# Mutating a minibinder against a bacterial PPC domain protein

The target is a bacterial PPC domain-containing protein: MKDFKKFKNFYILKISRGEKINETIANFCKKEAKKGGFFIGIGAVENATLAHYKVANKKYSEKKIRKPLELTNLTGNVCFSGKEIIVHSHATLADSNLKTIAGHLVEAKVSGACEIIFIPFNQKIEKVYDKITGLKLMKF

The starting design is a 66-residue minibinder: MDIDLSSDGAFRLRLDDDGDTWIVYSDPDDPEVEERRQLIDAIAEALLRDGPGSYSDEELRELARQ

Predicted complex (target, then binder):
Amino acid sequence: MKDFKKFKNFYILKISRGEKINETIANFCKKEAKKGGFFIGIGAVENATLAHYKVANKKYSEKKIRKPLELTNLTGNVCFSGKEIIVHSHATLADSNLKTIAGHLVEAKVSGACEIIFIPFNQKIEKVYDKITGLKLMKF
Amino acid sequence: MDIDLSSDGAFRLRLDDDGDTWIVYSDPDDPEVEERRQLIDAIAEALLRDGPGSYSDEELRELARQ
């Protein structure tokens, strides 16, 4: 990830066509030694993989959508579990008929552009496995 | 199309109008999840390339057993 601009209190990231969204955000954080942060973005994607998590049975159901889609909203954060960087994001996607599908974003490839405001944290937030939900949750 | 590729129901090909595929899993960090994604992608691409009627259910299950 090389295409970003630093402002006083945030960054603007540009994820190029062909690059993967969550992977590129994670690599930005590693390369720029960020302690995590929160982000919002817009763009156009293809090969998007969305998931839904059923807490009752602790199972993910995920769907891969090959066709190009508008990324009308991307919202997420970057946290840590020990040394592991964790990108957690949700996306709202729209097709050529403007019908929407949304969920947990596992990954998507940028088909047009993807433009993100990234607001860095000044300290790491740890995510720890929670036995009740089966999820890694923020620990304060 | 909707077929079970494994006997335990954890690995299903679900190909709807847009050539979409579905998998179900418990642990997103399990290396087998990525293997399943790659396998179901390959099967979906074969169906998109060759047509939805080009493979029987048994042929699809055999492809999934690689």

The site centers on a lysine-rich target strand running from K58 to I65, followed by R66 in a loop. The binder lays its third strand alongside, its T21, I23 and Y25 making backbone hydrogen bonds with target K64, E62 and Y60. From the binder's first helix, R37 forms a salt bridge with target E62, and D41 does so with K64 and R66.

All structures and binding effects here are computed rather than measured, and may be mistaken. Each mutant is built on the working design, the best so far, and compared with it.

## G19S/V24D/L48E

What does G19S/V24D/L48E do to the interaction? It is predicted to loosen it greatly, leaving no reliable bound structure.

In the starting design, G19 makes a backbone hydrogen bond to target R66, V24 rests against target K59 and S61, and helix residue L48 grazes R66. Acids might seem suited to these basic neighbors, but aspartate is a poor strand former and gives up valine's nonpolar surface. Any of the mutations could be responsible.

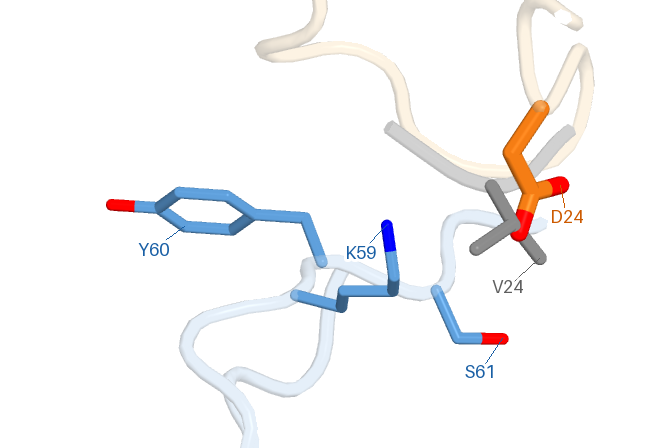
V24D overlaid on the earlier pose near target K59, Y60 and S61, with the old side chain gray, the new one orange and target residues blue. The close-ups each come from a single predicted structure, whose polar contacts are dashed; the text goes by what most predictions agree on, which may be fewer bonds.

## P28L/D41W

Does P28L/D41W weaken or strengthen binding? It weakens predicted binding sharply, and the mutant finds no convincing pose.

Binder P28 sits in the loop after the third strand, against target Y60. Leucine may relax that loop, while a bulky tryptophan at 41 cannot replace aspartate's salt bridges to target K64 and R66.

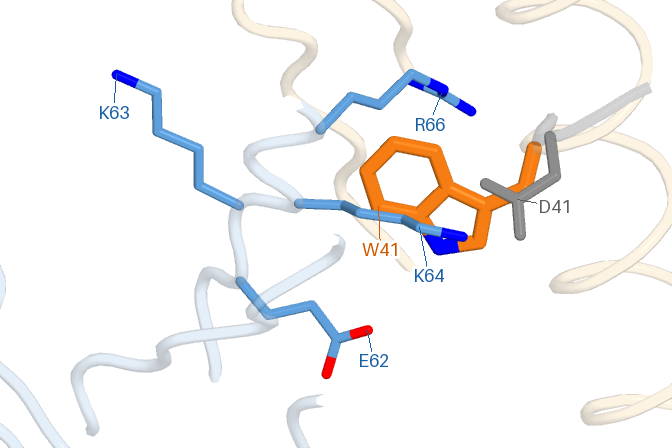
D41W overlaid on the earlier pose, with target E62, K63, K64 and R66.

## V24Y

Does V24Y make this a weaker binder? No, it is predicted to be a stronger one, and it becomes the working design.

Valine touched target K59 and S61, whereas tyrosine settles against S61. Elsewhere, binder W22 also reaches S61, and T21 gains a hydrogen bond to target R66. Binder D18 loses its salt bridge to target K67, but D29 escapes the like charge of target E84. Tyrosine suits strands, and its broad ring plausibly covers this exposed surface better.

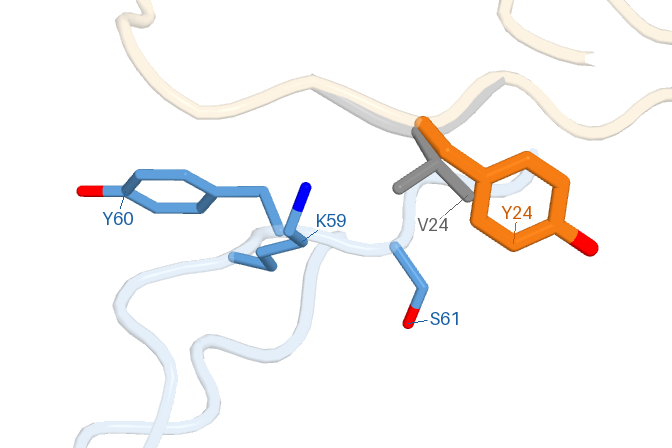
V24Y with target K59, Y60 and S61.

## Y25N/R37M/D41E

Does Y25N/R37M/D41E give better affinity than the working design has? No, predicted affinity is far poorer, with no dependable pose.

Binder Y25 lies against target Y60 and E62 and hydrogen-bonds to E62, which R37 also holds through a salt bridge. Asparagine removes the ring and methionine the charge, so E62 probably loses support from both sides. D41E keeps its charge but lengthens the reach toward target K64 and R66.

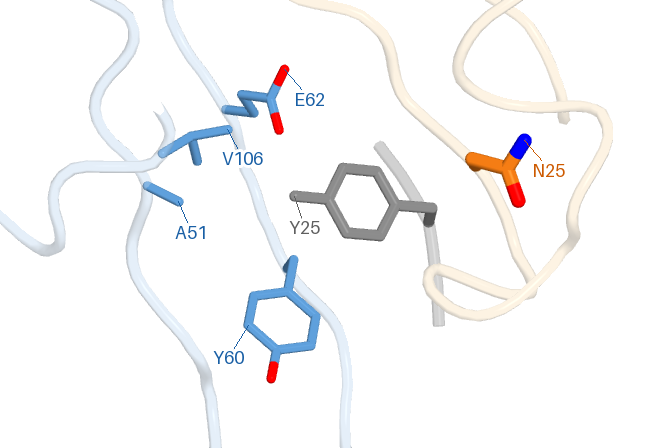
Y25N overlaid on the earlier pose, with target A51, Y60, E62 and V106.

## D41S/E45D

How does D41S/E45D affect the interaction? The modelled interaction is much looser, and no trustworthy complex emerges.

Both mutations sit on the binder's helix. Serine removes the charge that D41 offered target K64 and R66, and aspartate shortens E45, which only brushed R66. Together they may leave this basic patch without a well-placed acid.

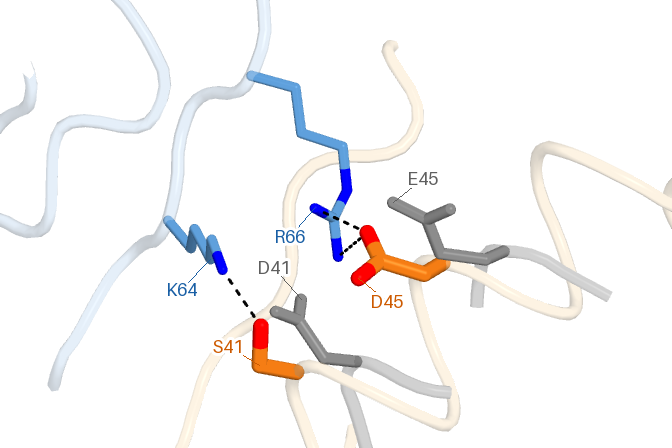
D41S and E45D with target K64 and R66.

## D16E/Y25T/D29M

Is binding stronger or weaker with D16E/Y25T/D29M? It is predicted to be far weaker, with the binder's placement uncertain.

D16, on the binder's second strand, has only slight contact with target K63. Threonine at 25 suits a strand but cannot span target Y60 and E62 as tyrosine does, and methionine at loop position 29 cannot keep the salt bridge to target K136. Either loss could matter.

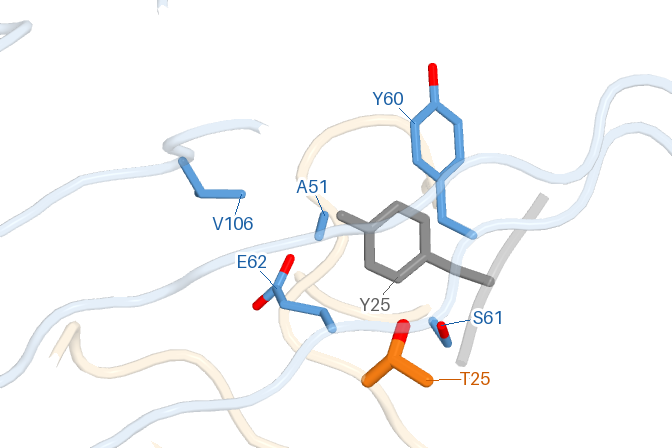
Y25T overlaid on the earlier pose, with target A51, Y60, S61, E62 and V106.

## D20G/Y25N

Is D20G/Y25N a weaker binder? Yes, it is predicted to be weaker, though it still docks.

Binder D20 lay against target K63 and I65 and formed a salt bridge with K63; glycine only skims the area. N25 keeps the backbone hydrogen bond to target Y60 but loses tyrosine's side-chain contacts. Binder S26 picks up hydrogen bonds to Y60 and E62, while other contacts slip away. Backbone pairing apparently cannot make up for the missing side chains.

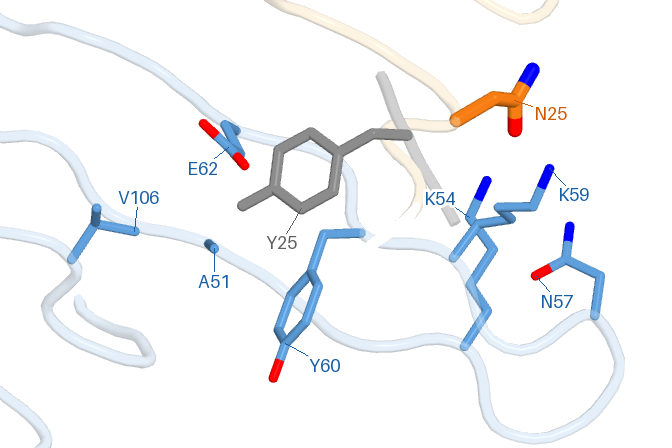
Y25N with target A51, K54, N57, K59, Y60, E62 and V106.

## Y25F/P28V/R37Q

Does Y25F/P28V/R37Q improve affinity? No, computed affinity falls steeply, and no pose is credible.

Phenylalanine keeps the ring at binder position 25 but lacks the hydroxyl for bonding to target E62, and glutamine at 37 cannot form a salt bridge with it. Valine also replaces the proline beside target Y60. A ring alone seems insufficient amid these changes.

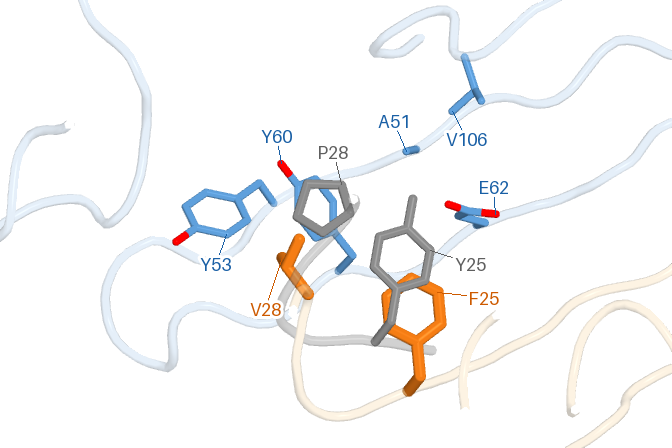
Y25F and P28V with target A51, Y53, Y60, E62 and V106.

## Y25H/R37Q/A44G

What happens to the interaction with Y25H/R37Q/A44G? It is predicted to loosen drastically, with no well-defined complex.

Histidine is shorter than tyrosine, and glutamine again removes the positive charge facing target E62. Binder A44 scarcely contacts target R66, but glycine there could destabilize the helix. Disturbing both Y25 and R37 is a recurring suspect, although neither has been changed alone.

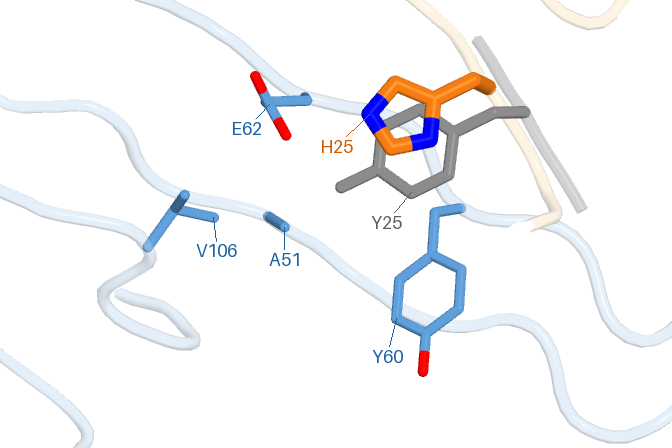
Y25H overlaid on the earlier pose, with target A51, Y60, E62 and V106.

## G19W/P28F

Does G19W/P28F strengthen binding or weaken it? It weakens predicted binding severely, leaving the pose unresolved.

These mutations put large rings at either end of the binder's pairing strand, where G19 bonds to target R66 and P28 meets target Y60. Glycine permits unusual backbone angles and proline restricts them, so the strand's ends may depend more on shape than on added surface.

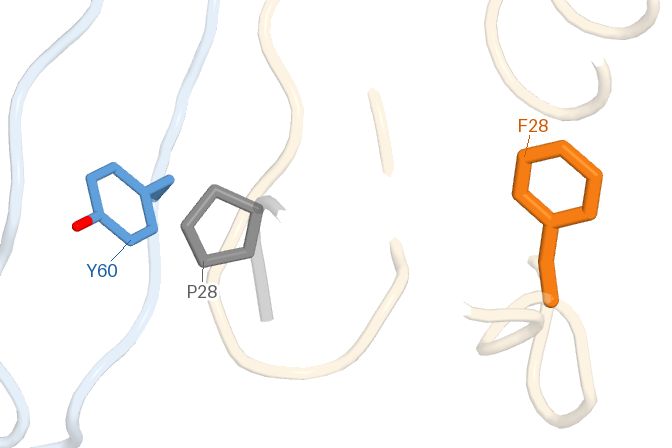
P28F overlaid on the earlier pose, with target Y60.

## T21V/S26F/D41S

Does T21V/S26F/D41S leave the binder weaker? No, it is predicted to bind more strongly, and all three mutations carry forward.

V21 keeps the backbone bond to target K64 but gives up threonine's hydrogen bond to R66. F26 lies against target K59, which serine hardly reached, and binder Y24 joins it there. Binder D27 extends the backbone pairing to target K58. S41 trades aspartate's salt bridges for a hydrogen bond to K64. Less favorably, binder R12 comes near the like-charged K59, and D29 loses target K136.

Rings against lysine's long hydrocarbon stem and longer strand pairing are plausible reasons for the gain, though no mutation is isolated. D41S, seen earlier with E45D, is evidently tolerable in this setting.

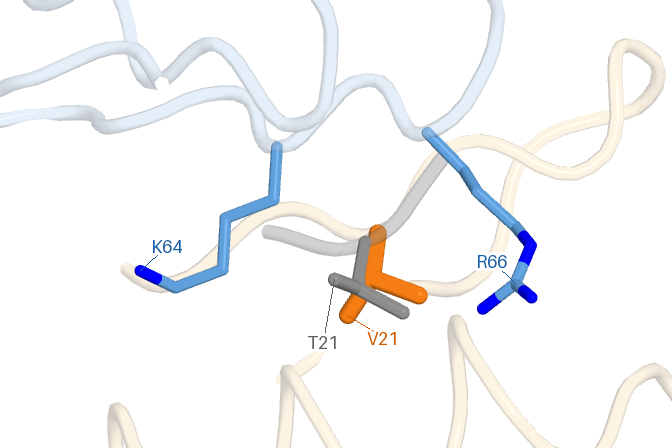
T21V with target K64 and R66.

## I23L

Does I23L bring better affinity? No, predicted affinity is far poorer.

Leucine keeps the backbone hydrogen bond to target E62 but loses isoleucine's side-chain contact with it. That small change hardly explains so large a drop. Isoleucine branches next to the backbone and favors strands, so it may help hold the binder's edge in shape.

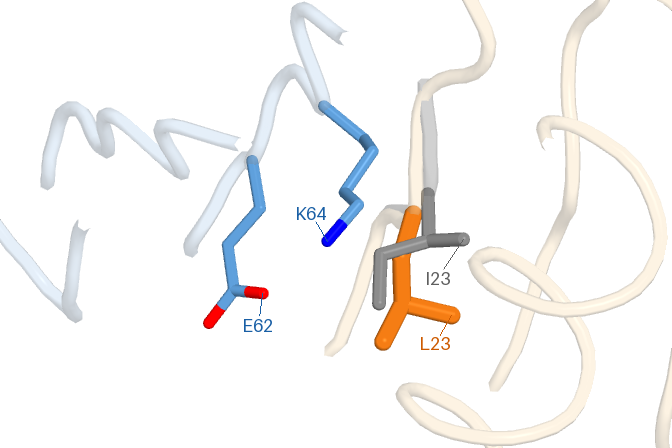
I23L with target E62 and K64.

## I23Y/Y24V/D29A

What does I23Y/Y24V/D29A do at the interface? It loosens the modelled interaction greatly, and no reliable pose remains.

Tyrosine replaces the isoleucine opposite target E62, valine undoes the favorable ring over target K59 and S61, and alanine trims D29, which now rests against target Y129. The result fits a preference for isoleucine at 23 and tyrosine at 24, without separating their effects.

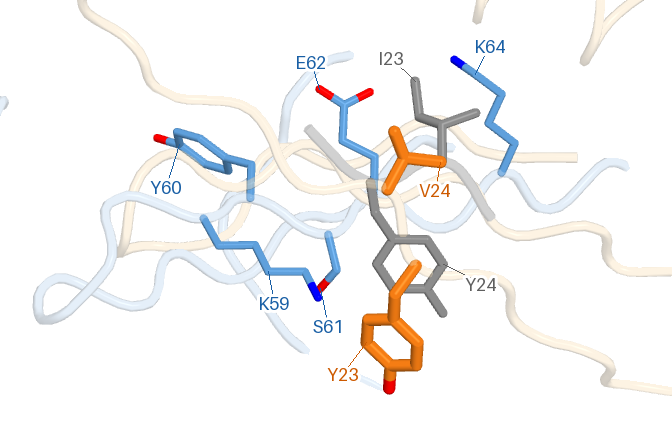
I23Y and Y24V overlaid on the earlier pose, with target K59, Y60, S61, E62 and K64.

## F26Y/D27E/R37K

Does F26Y/D27E/R37K weaken or strengthen binding? Neither: predicted binding holds about steady, and the working design stays as it is.

Each swap preserves its chemistry. Y26 still covers target K59, E27 keeps the backbone bond to target K58 and adds side-chain contact, and K37 retains the salt bridge to target E62. Small gains and losses elsewhere appear to cancel. Binder I23 loses its side-chain contact with E62 here too, suggesting that this loss alone does not explain I23L.

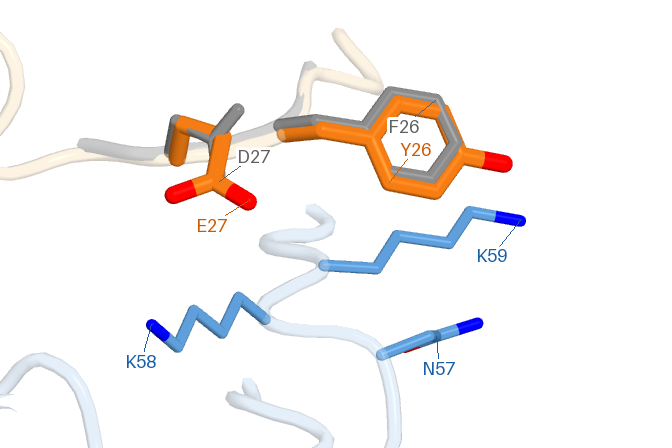
F26Y and D27E with target N57, K58 and K59.

## L39R/E45D

Is binding weaker with L39R/E45D? No, it is predicted to be stronger, and both mutations join the working design.

Binder position 39 makes no lasting target contact as leucine or arginine. D45 lies against target K64 and forms a salt bridge with it, just as E45 did. Elsewhere, binder D29 gains a hydrogen bond to target Y129 and R49 a backbone bond to target R66, while W22 leaves target S61. The mutated residues' contacts do not explain the gain, which may reflect a subtle repositioning of the helix.

The design now carries both D41S and E45D, the pair that fared so poorly earlier. Their effect evidently depends on the surrounding sequence.

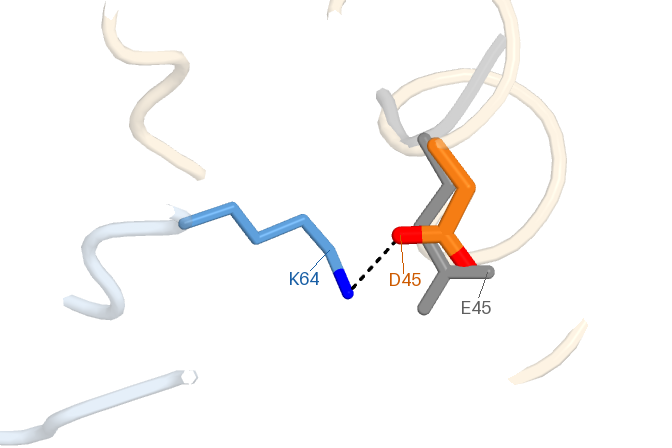
E45D with target K64.

## G53E

Does G53E offer better affinity than the working design? No, its computed affinity is much poorer.

Neither glycine nor glutamate at this binder loop position keeps contact with the target. Yet L48 and R49, in the preceding helix, both lose hold of target R66, even as binder D16 gains a salt bridge to target K63. Glycine may allow a turn that positions the helix end, making the effect indirect.

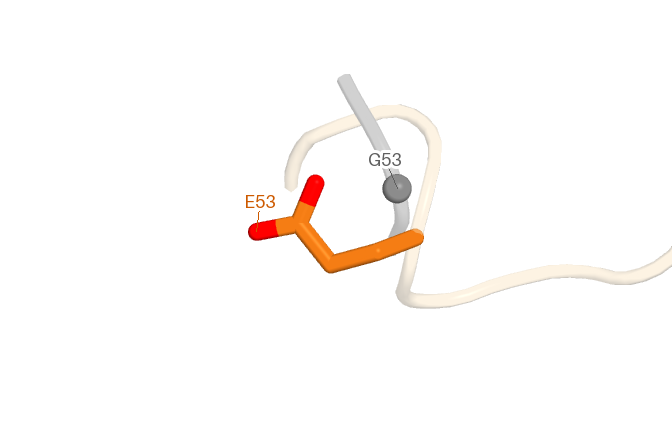
G53E, with no target residue close enough to be drawn.

## The resulting design

The best design overall carries T21V/V24Y/S26F/L39R/D41S/E45D. It has a confidently modelled interface and is predicted to bind far better than the starting design.

Its sequence is: MDIDLSSDGAFRLRLDDDGDVWIYYFDPDDPEVEERRQRISAIADALLRDGPGSYSDEELRELARQ

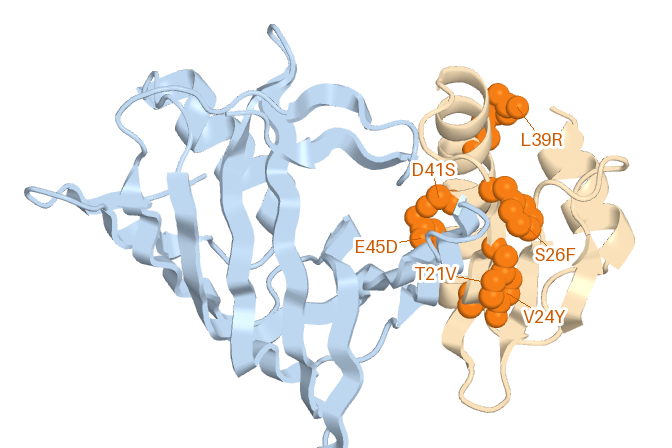
The whole final complex, with the target pale blue, the binder pale orange and side chains that differ from the start as orange spheres.

## What this target wants

The predictions favor a binder strand paired along the target's edge, with backbone bonds from binder positions 21, 23, 25 and 27 to target K64, E62, Y60 and K58. They favor isoleucine at 23, tyrosine at 24 and an aromatic ring at 26, the rings lying over target K59 and S61. Binder Y25 covers target Y60 and bonds to E62, backed by a positive charge at 37, although the evidence for both comes from combined mutations.

Around that core, the favored design uses aspartates at 20 and 45 for target K63 and K64, serine at 41 for K64, aspartate at 29 for Y129, and the helix end for R66.

The predictions argue against replacing binder I23 or G53, even with a swap as mild as isoleucine to leucine. More tentatively, they discourage replacing G19 or P28, shrinking Y25, or leaving target E62 without its charged partner.